Questions at the Interface: A Nanobody Against a NIPSNAP Family Protein

Target, NIPSNAP family protein from Streptomyces sp. TS71-3: MRMITCVVQYVIDPAKIESFERFGHRWMELVDRHGGTHHGYFLPSEGASDRALALFSFPSLAAYEEYRALFGRDPEFIEADRIRDESGCVLRYERTFMRPLLPDRP
Starting nanobody, numbered sequentially along the chain, as is the target: DVQLVESGGGVVQPGGSLRLSCVASGYDGPFDVMGWYRQAPGKEREKVAHIDLDGDTTYADSAKGRFTISRDESKNTVYLQMNSLRPEDTAAYYCRAENDKRGFLYWGQGTLVTVSS

Predicted complex (target, then binder):
Amino acid sequence: MRMITCVVQYVIDPAKIESFERFGHRWMELVDRHGGTHHGYFLPSEGASDRALALFSFPSLAAYEEYRALFGRDPEFIEADRIRDESGCVLRYERTFMRPLLPDRP
Amino acid sequence: DVQLVESGGGVVQPGGSLRLSCVASGYDGPFDVMGWYRQAPGKEREKVAHIDLDGDTTYADSAKGRFTISRDESKNTVYLQMNSLRPEDTAAYYCRAENDKRGFLYWGQGTLVTVSS
Repeated sequence: MRMITCVVQYVIDPAKIESFERFGHRWMELVDRHGGTHHGYFLPSEGASDRALALFSFPSLAAYEEYRALFGRDPEFIEADRIRDESGCVLRYERTFMRPLLPDRP
Repeated sequence: DVQLVESGGGVVQPGGSLRLSCVASGYDGPFDVMGWYRQAPGKEREKVAHIDLDGDTTYADSAKGRFTISRDESKNTVYLQMNSLRPEDTAAYYCRAENDKRGFLYWGQGTLVTVSS
């Protein structure tokens, strides 16, 4: 079975980075508990101050669809979305699915 | 690129009405949920109203009975009819559009509503 990786590109409000960090921490827990593997959030350091990236993987698209079915229904997913929406820390995002190409391990 | 453009904000007296509009461009498919949020100075944004593709609506308690969210036939324009306005409704009002299945979320830049005599 080939793993899929969800790549989420964010444009954030830099003045609200603390809220974005809280949002990311909650979401990492949710992905891990619901069949995925979260690879982390990548925050501005040098260069553009308003771009962030999140990466997480599922063993299949079917596994992703099961996790996605909880959106808008599960109280913990709803609360995580509320952090994002009420703080205004995310100005926009776009999610794409990618096939991971990882280095070989000895 | 997807853009959300709000209009209809302004200055009104208490008890007055305004109709906000938000037009999404750069994406021809329908958004799953559109809505309005507001942010008064020094406060976090709060939900005002959402409307989904089926026309189902939800409102914050502060908006119920006074505000009505609706969507045009294209489903890429959303309105907020605001009646019986109060000074506490003074805020920047932001349009929000999401297509959760396609993985998009966009906010408008906001339109200012000021309720004062």

Every structure here is computed, and so is the direction of every binding change; no measurement has confirmed either.

1. Q: We begin in CDR3 with a double mutant of the starting design: D to E at position 100 and K to E at position 101. What is the expected effect on binding?
A: Binding is expected to improve by a large margin, and both mutations carry forward into the parent. The starting design has no reliable modelled placement, so we cannot say what D100 and K101 do beforehand. In the mutant, binder E100 packs against target F71, and the backbones of E100 and E101 both hydrogen-bond to target R95. Glutamate is one carbon longer than aspartate, which may help position 100 reach F71. The two changes arrive together, so neither earns the credit alone.

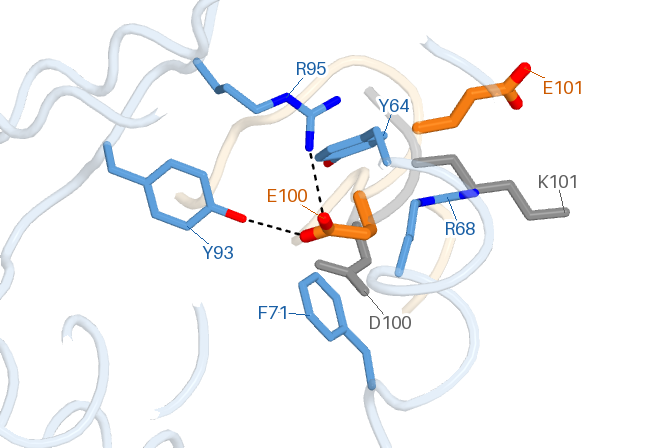
D to E at position 100 and K to E at position 101, near target Y64, R68, F71, Y93 and R95; the old side chains are gray, the new ones orange and the target's residues blue. These views use one predicted model apiece and draw its polar contacts as dashes; the text counts only contacts that most of the models share.

2. Q: Now three CDR3 mutations at once: E to Y at position 101, G to M at position 103 and L to A at position 105. Does this leave the affinity of the binder intact?
A: No, the predicted affinity drops severely, and the parent stays as it is. In the parent, the backbones of E101 and G103 hydrogen-bond to target R95, while L105 packs on target R84 and Y93 and pairs with Y93 backbone to backbone. The model finds no dependable placement for the mutant, so its contacts cannot be read. Alanine is much smaller than leucine, so lost packing at 105 is one plausible reason, though the trial does not separate the three.

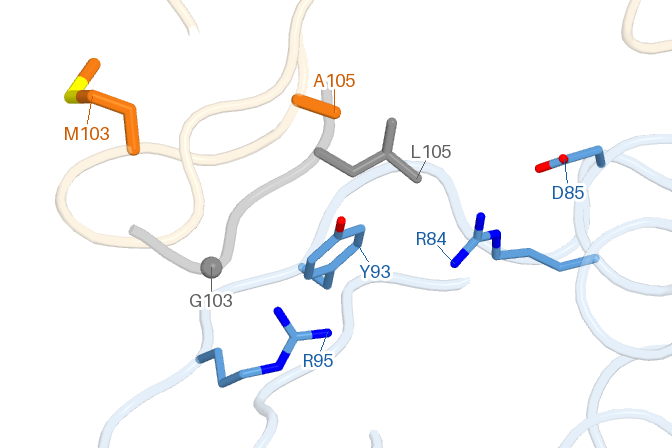
L to A at position 105 and G to M at position 103, with target R84, D85, Y93 and R95.

3. Q: Claim: the mutant with E to F at position 98, E to Q at position 101 and Y to R at position 106 binds the target about as well as the parent. True or false?
A: False; the mutant is predicted to bind far worse, and none of the three is kept. In the parent, these CDR3 residues all touch the target's strands: E98 hydrogen-bonds to Y93, the backbone of E101 hydrogen-bonds to R95, and Y106 packs on R92 and E94 and hydrogen-bonds to E94. The mutant's position on the target is too uncertain to interpret. Phenylalanine's side chain cannot hydrogen-bond, so the E98 link to Y93 is probably one loss among several.

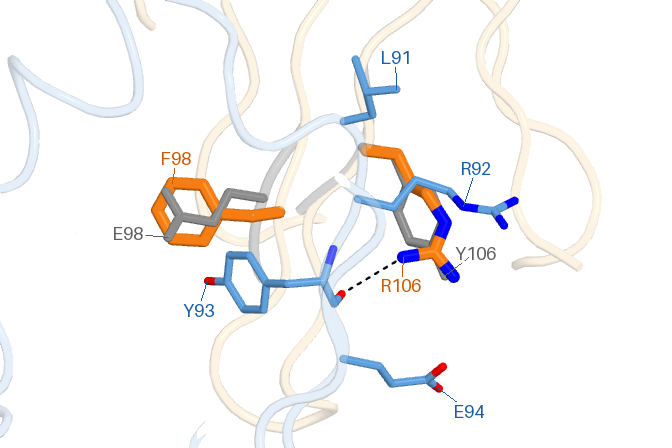
Y to R at position 106 and E to F at position 98, beside target L91, R92, Y93 and E94.

4. Q: Here is a cleaner experiment, a single mutation in CDR3: Y to F at position 106. Does it improve binding, or is it a liability?
A: It is a liability in the prediction, a plain one though not a collapse, and Y106 stays. The two side chains differ only by a hydroxyl group. In the parent, Y106 packs on target R92 and E94 and hydrogen-bonds to E94. In the mutant, F106 still packs on R92, but its contact with E94 is gone. The likely reason is the missing hydroxyl, since the ring alone cannot hydrogen-bond to the glutamate.

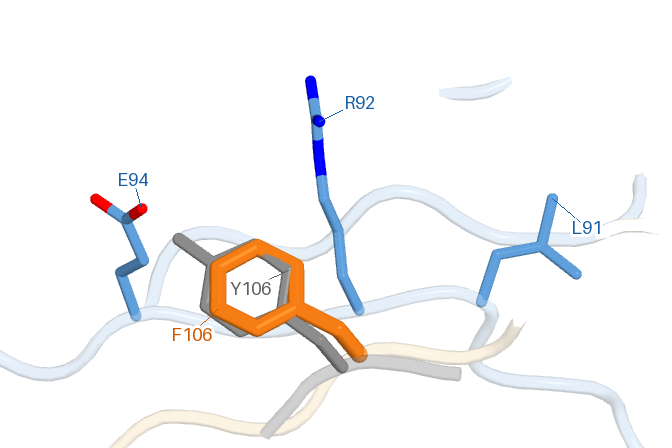
Y to F at position 106, with target L91, R92 and E94.

5. Q: Consider E to W at position 100, E to Y at position 101 and L to E at position 105, all in CDR3. Is binding to the target diminished in this mutant?
A: Yes, it is predicted to be greatly diminished, and the parent is unchanged. There, E100 packs on target F71, both E100 and E101 hydrogen-bond to R95 through their backbones, and L105 packs on R84 and Y93. The mutant gives no trustworthy view of what replaces these contacts. One reasonable inference is that a charged glutamate is a poor substitute for leucine in packing against Y93, but the two aromatic changes may be just as much to blame.

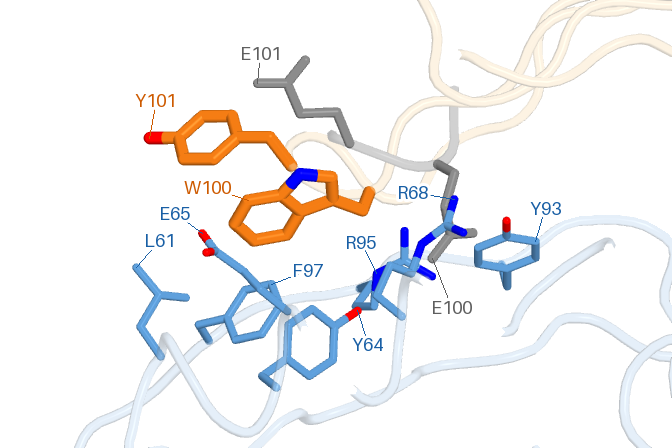
E to W at position 100 and E to Y at position 101, near target L61, Y64, E65, R68, Y93, R95 and F97.

6. Q: Position 105 again, this time alone: L to Y. What is the expected effect on binding?
A: It is expected to diminish binding, plainly but not drastically, so L105 stays for now. The contacts seem to argue otherwise. Y105 still packs on target R84 and Y93, adds packing on V90 and R92, and hydrogen-bonds to R84 and to the backbone of V90. But the backbone pairing that L105 makes with Y93 disappears, and nearby W107 of the binder no longer packs on target D85. Perhaps the bulkier ring shifts the loop, and the new contacts do not repay what is lost.

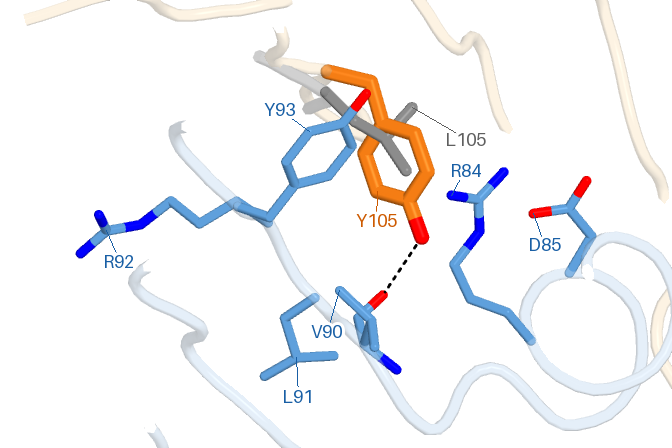
L to Y at position 105, among target R84, D85, V90, L91, R92 and Y93.

7. Q: Next door in CDR3, F to L at position 104. Does this mutation leave the affinity intact?
A: No, the predicted affinity actually increases, by a plain margin, and L104 joins the parent. Before the change, F104 packs on target E94; afterward, L104 packs on E94 too. The local contacts therefore do not explain the gain. Leucine is smaller and not aromatic, and it may simply fit this spot more comfortably, but that is a guess.

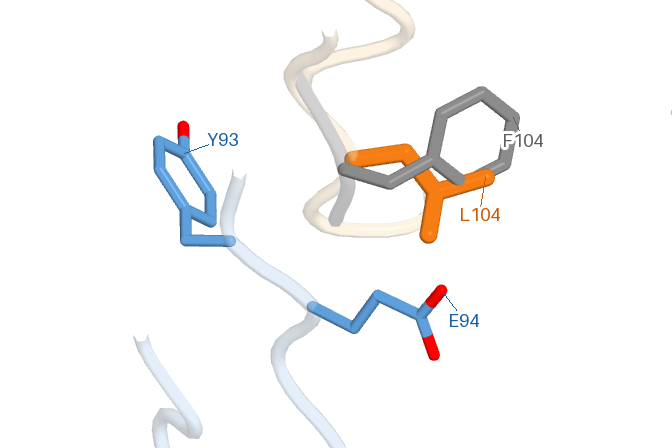
F to L at position 104, beside target Y93 and E94.

8. Q: Claim: the mutant with R to Y at position 102, in the middle of CDR3, binds about as well as the parent. True or false?
A: False; the mutant is predicted to bind worse, though not disastrously, and R102 is retained. In both versions this residue only grazes target R95. Nothing in the contacts accounts for the loss, and the honest answer is that we do not know its cause.

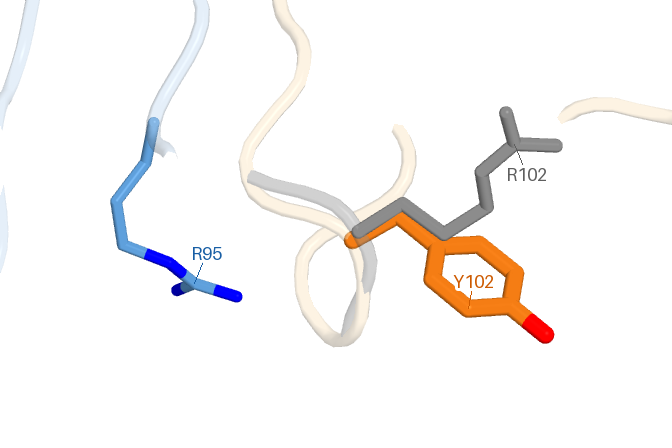
R to Y at position 102, with target R95.

9. Q: Take R to F at position 96 together with L to I at position 105, at either end of the loop. Does the pair improve binding, or is it a liability?
A: It is a serious liability by prediction, and neither mutation is adopted. In the parent, R96 forms a salt bridge with target D85, even though it also lies near the like-charged R84. L105 packs on R84 and Y93 and pairs with the Y93 backbone. The mutant has no clear modelled placement. Phenylalanine carries no charge to pair with D85, which is a likely part of the trouble, but isoleucine's share cannot be separated.

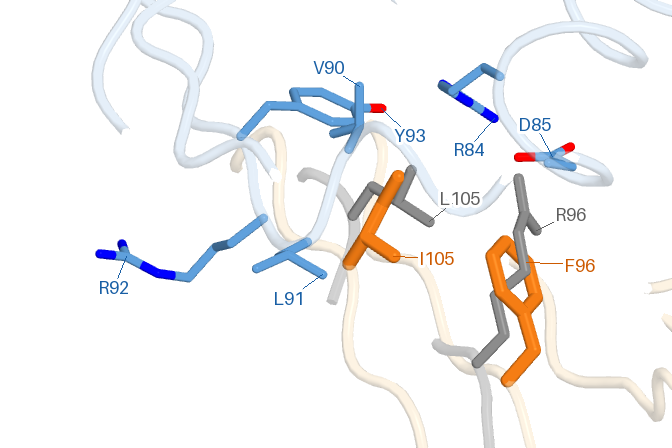
L to I at position 105 and R to F at position 96, near target R84, D85, V90, L91, R92 and Y93.

10. Q: Now G to P at position 103 with L to F at position 105, both in CDR3. Is binding diminished in this mutant?
A: Yes, and heavily, according to the prediction; the parent keeps G103 and L105. Those two residues each pair backbone to backbone with the target, G103 with R95 and L105 with Y93. No settled arrangement emerges for the mutant. Proline's ring restricts the backbone, so it may be badly suited to a position that works through its backbone. Phenylalanine at 105 may also contribute.

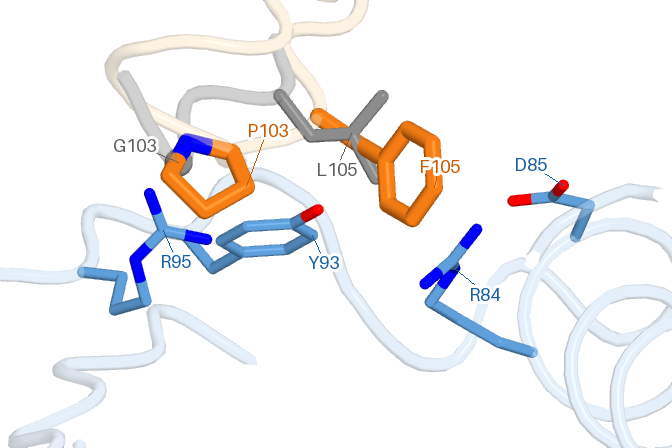
L to F at position 105 and G to P at position 103, laid onto the earlier design's pose, with target R84, D85, Y93 and R95.

11. Q: Three CDR3 mutations: E to A at position 100, G to Q at position 103 and Y to F at position 106. What is the expected effect?
A: They are expected to diminish binding severely, and the parent stands. In this parent, E100 forms salt bridges with target R68 and R95 as well as packing on F71. G103 pairs with the R95 backbone, and Y106 hydrogen-bonds to E94. The mutant's contacts are too poorly defined to read. Alanine has no charge to offer the two arginines, a probable cost. Y to F at 106 was already predicted to hurt on its own, but less than this.

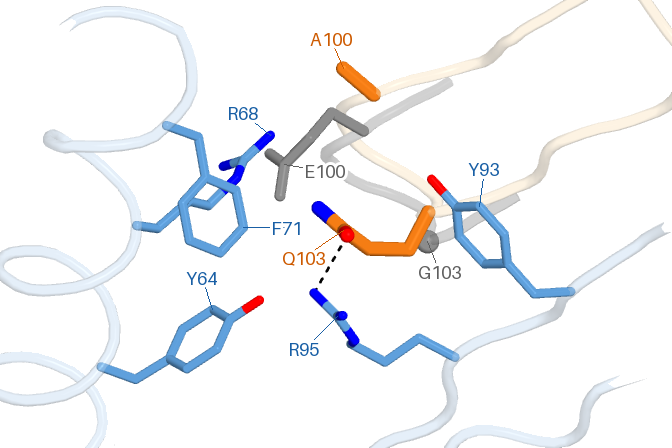
G to Q at position 103 and E to A at position 100, near target Y64, R68, F71, Y93 and R95.

12. Q: Does the mutant with G to H at position 103, L to D at position 104 and L to E at position 105 keep its affinity intact?
A: No, the computed affinity falls a long way, and all three mutations are dropped. The parent's G103 pairs with the R95 backbone, L104 packs on E94, and L105 packs on R84 and Y93. The model cannot place the mutant reliably. Aspartate at 104 would bring a negative charge toward target E94, also negative, so repulsion is a fair suspicion, though only one of several.

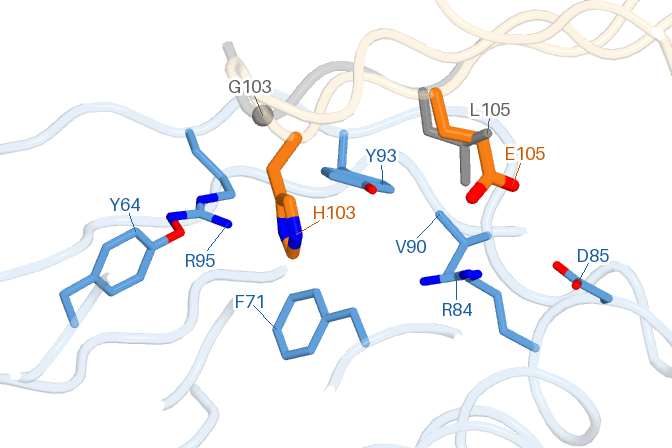
L to E at position 105 and G to H at position 103, with target Y64, F71, R84, D85, V90, Y93 and R95.

13. Q: Claim: G to E at position 103, L to P at position 104 and Y to L at position 106 together give a mutant equal to the parent. True or false?
A: False; it is predicted to bind much worse, so the parent does not move. The residues replaced are the G103 that pairs with R95, the L104 that packs on E94, and the Y106 that packs on R92 and E94 and hydrogen-bonds to E94. No interpretable interface remains. Leucine at 106 cannot make that hydrogen bond, which fits the earlier loss with phenylalanine, but the other two changes confound the reading.

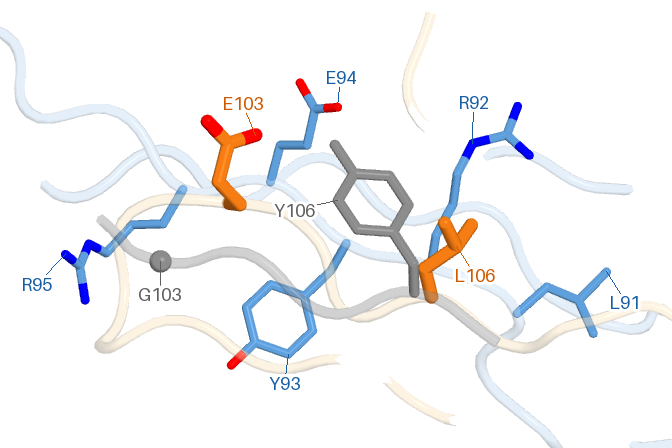
G to E at position 103 and Y to L at position 106, laid onto the earlier design's pose, with target L91, R92, Y93, E94 and R95.

14. Q: This mutant reaches outside CDR3: V to D at position 33 in CDR1, with E to R at position 101 and L to Y at position 105. Improvement or liability?
A: An improvement, by a plain margin in the prediction, and all three mutations enter the parent. Position 33 has no steady target contact before or after. R101 keeps the packing on target R68 and the backbone hydrogen bond to R95, despite sitting near R68's like charge. Y105 hydrogen-bonds to R84 and D85, packs on R84, V90, R92 and Y93, and this time keeps the backbone pairing with Y93. Binder Y37 also gains a hydrogen bond to D85. Y105 alone did worse in an earlier parent; keeping that pairing may be what differs, but the trial cannot divide the credit.

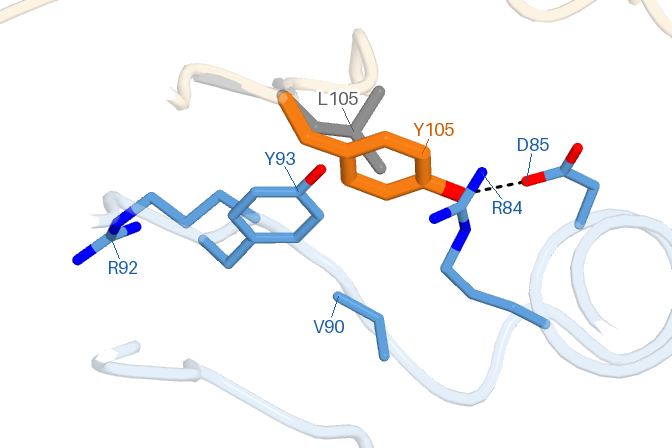
L to Y at position 105, among target R84, D85, V90, R92 and Y93.

15. Q: From the new parent, try R to V at position 101, G to L at position 103 and L to F at position 104. Is binding diminished?
A: Yes, greatly diminished by prediction, and the parent holds. V101 loses the backbone hydrogen bond to R95 and only brushes Y64 and R68. L103 keeps its backbone pairing with R95 and adds packing on F97, while F104 has just a loose touch on Y93 and E94. Elsewhere E98 gains a salt bridge with R84 and a hydrogen bond to Y93, and R102 packs on F71, but E100 loses both its contacts and E44 leaves E86. Valine is far shorter than arginine, which may explain the weaker hold on R68; the three effects remain tangled.

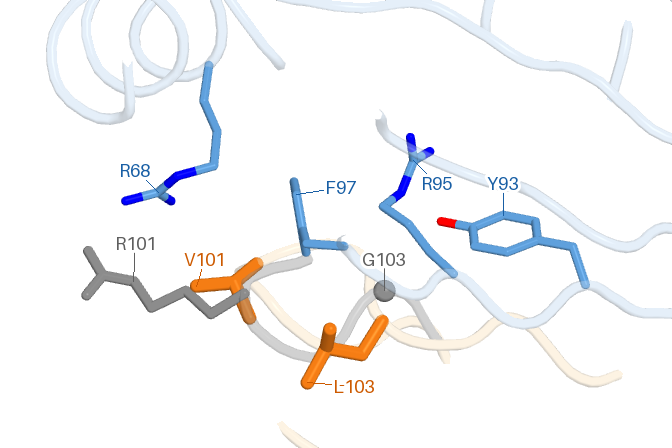
G to L at position 103 and R to V at position 101, near target R68, Y93, R95 and F97.

16. Q: Last, R to S at position 101 with L to I at position 104. What should we expect for binding?
A: We should expect it to weaken, plainly rather than drastically, so R101 and L104 remain. S101 keeps the backbone hydrogen bond to R95 but loses the packing on R68. I104 packs on E94 just as L104 does. Serine's small side chain probably cannot replace arginine's long one against R68, though a subtler cost from isoleucine is not excluded.

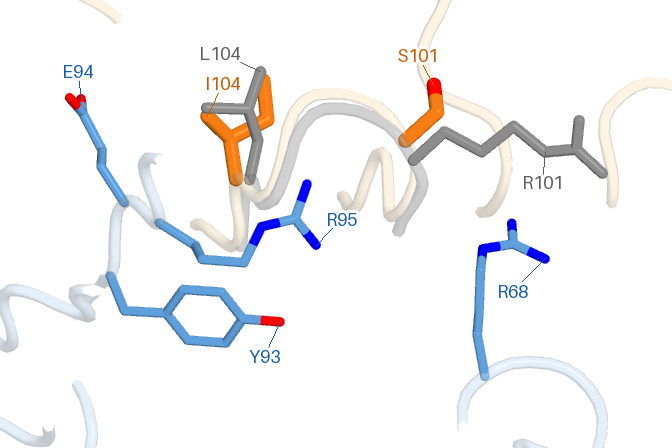
R to S at position 101 and L to I at position 104, with target R68, Y93, E94 and R95.

The overall best is therefore the mutant from the fourteenth trial, which carries D33, E100, R101, L104 and Y105: DVQLVESGGGVVQPGGSLRLSCVASGYDGPFDDMGWYRQAPGKEREKVAHIDLDGDTTYADSAKGRFTISRDESKNTVYLQMNSLRPEDTAAYYCRAENERRGLYYWGQGTLVTVSS

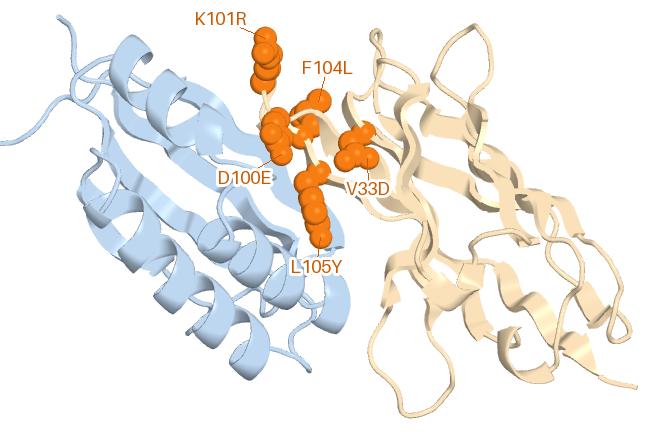
The whole final complex, with the target pale blue, the binder pale orange, and the side chains that differ from the start as orange spheres.

So what does this target want from a binder? The predictions favor a CDR3 that lies along the strand residues L91 to R95 and also reaches the helix residues R68, R84 and D85. Position 103 favors glycine: every replacement came in a strongly losing mutant, always with companions. Position 106 favors tyrosine, and the single change to phenylalanine points to its hydroxyl, near E94. Position 104 favors leucine over phenylalanine, for reasons the contacts do not show.

Position 105 favors a side chain that packs on R84 and Y93 without giving up the backbone pairing with Y93. Leucine does this, and tyrosine does so in the final setting. At 101, a long charged side chain of either sign appears in winning designs, while the tyrosine, glutamine, valine and serine mutants all lose. Glutamate at 100 and arginine at 96 look useful beside F71 and D85, but their replacements were tested only in company. R102 is worth keeping, cause unknown. Framework residues Y37, E44, R45 and W107 also touch the target in the final model, though none was varied.

What to avoid, on these predictions, is adding a side chain at 103, removing the hydroxyl at 106, or judging a mutation by its new contacts without asking which old ones it costs.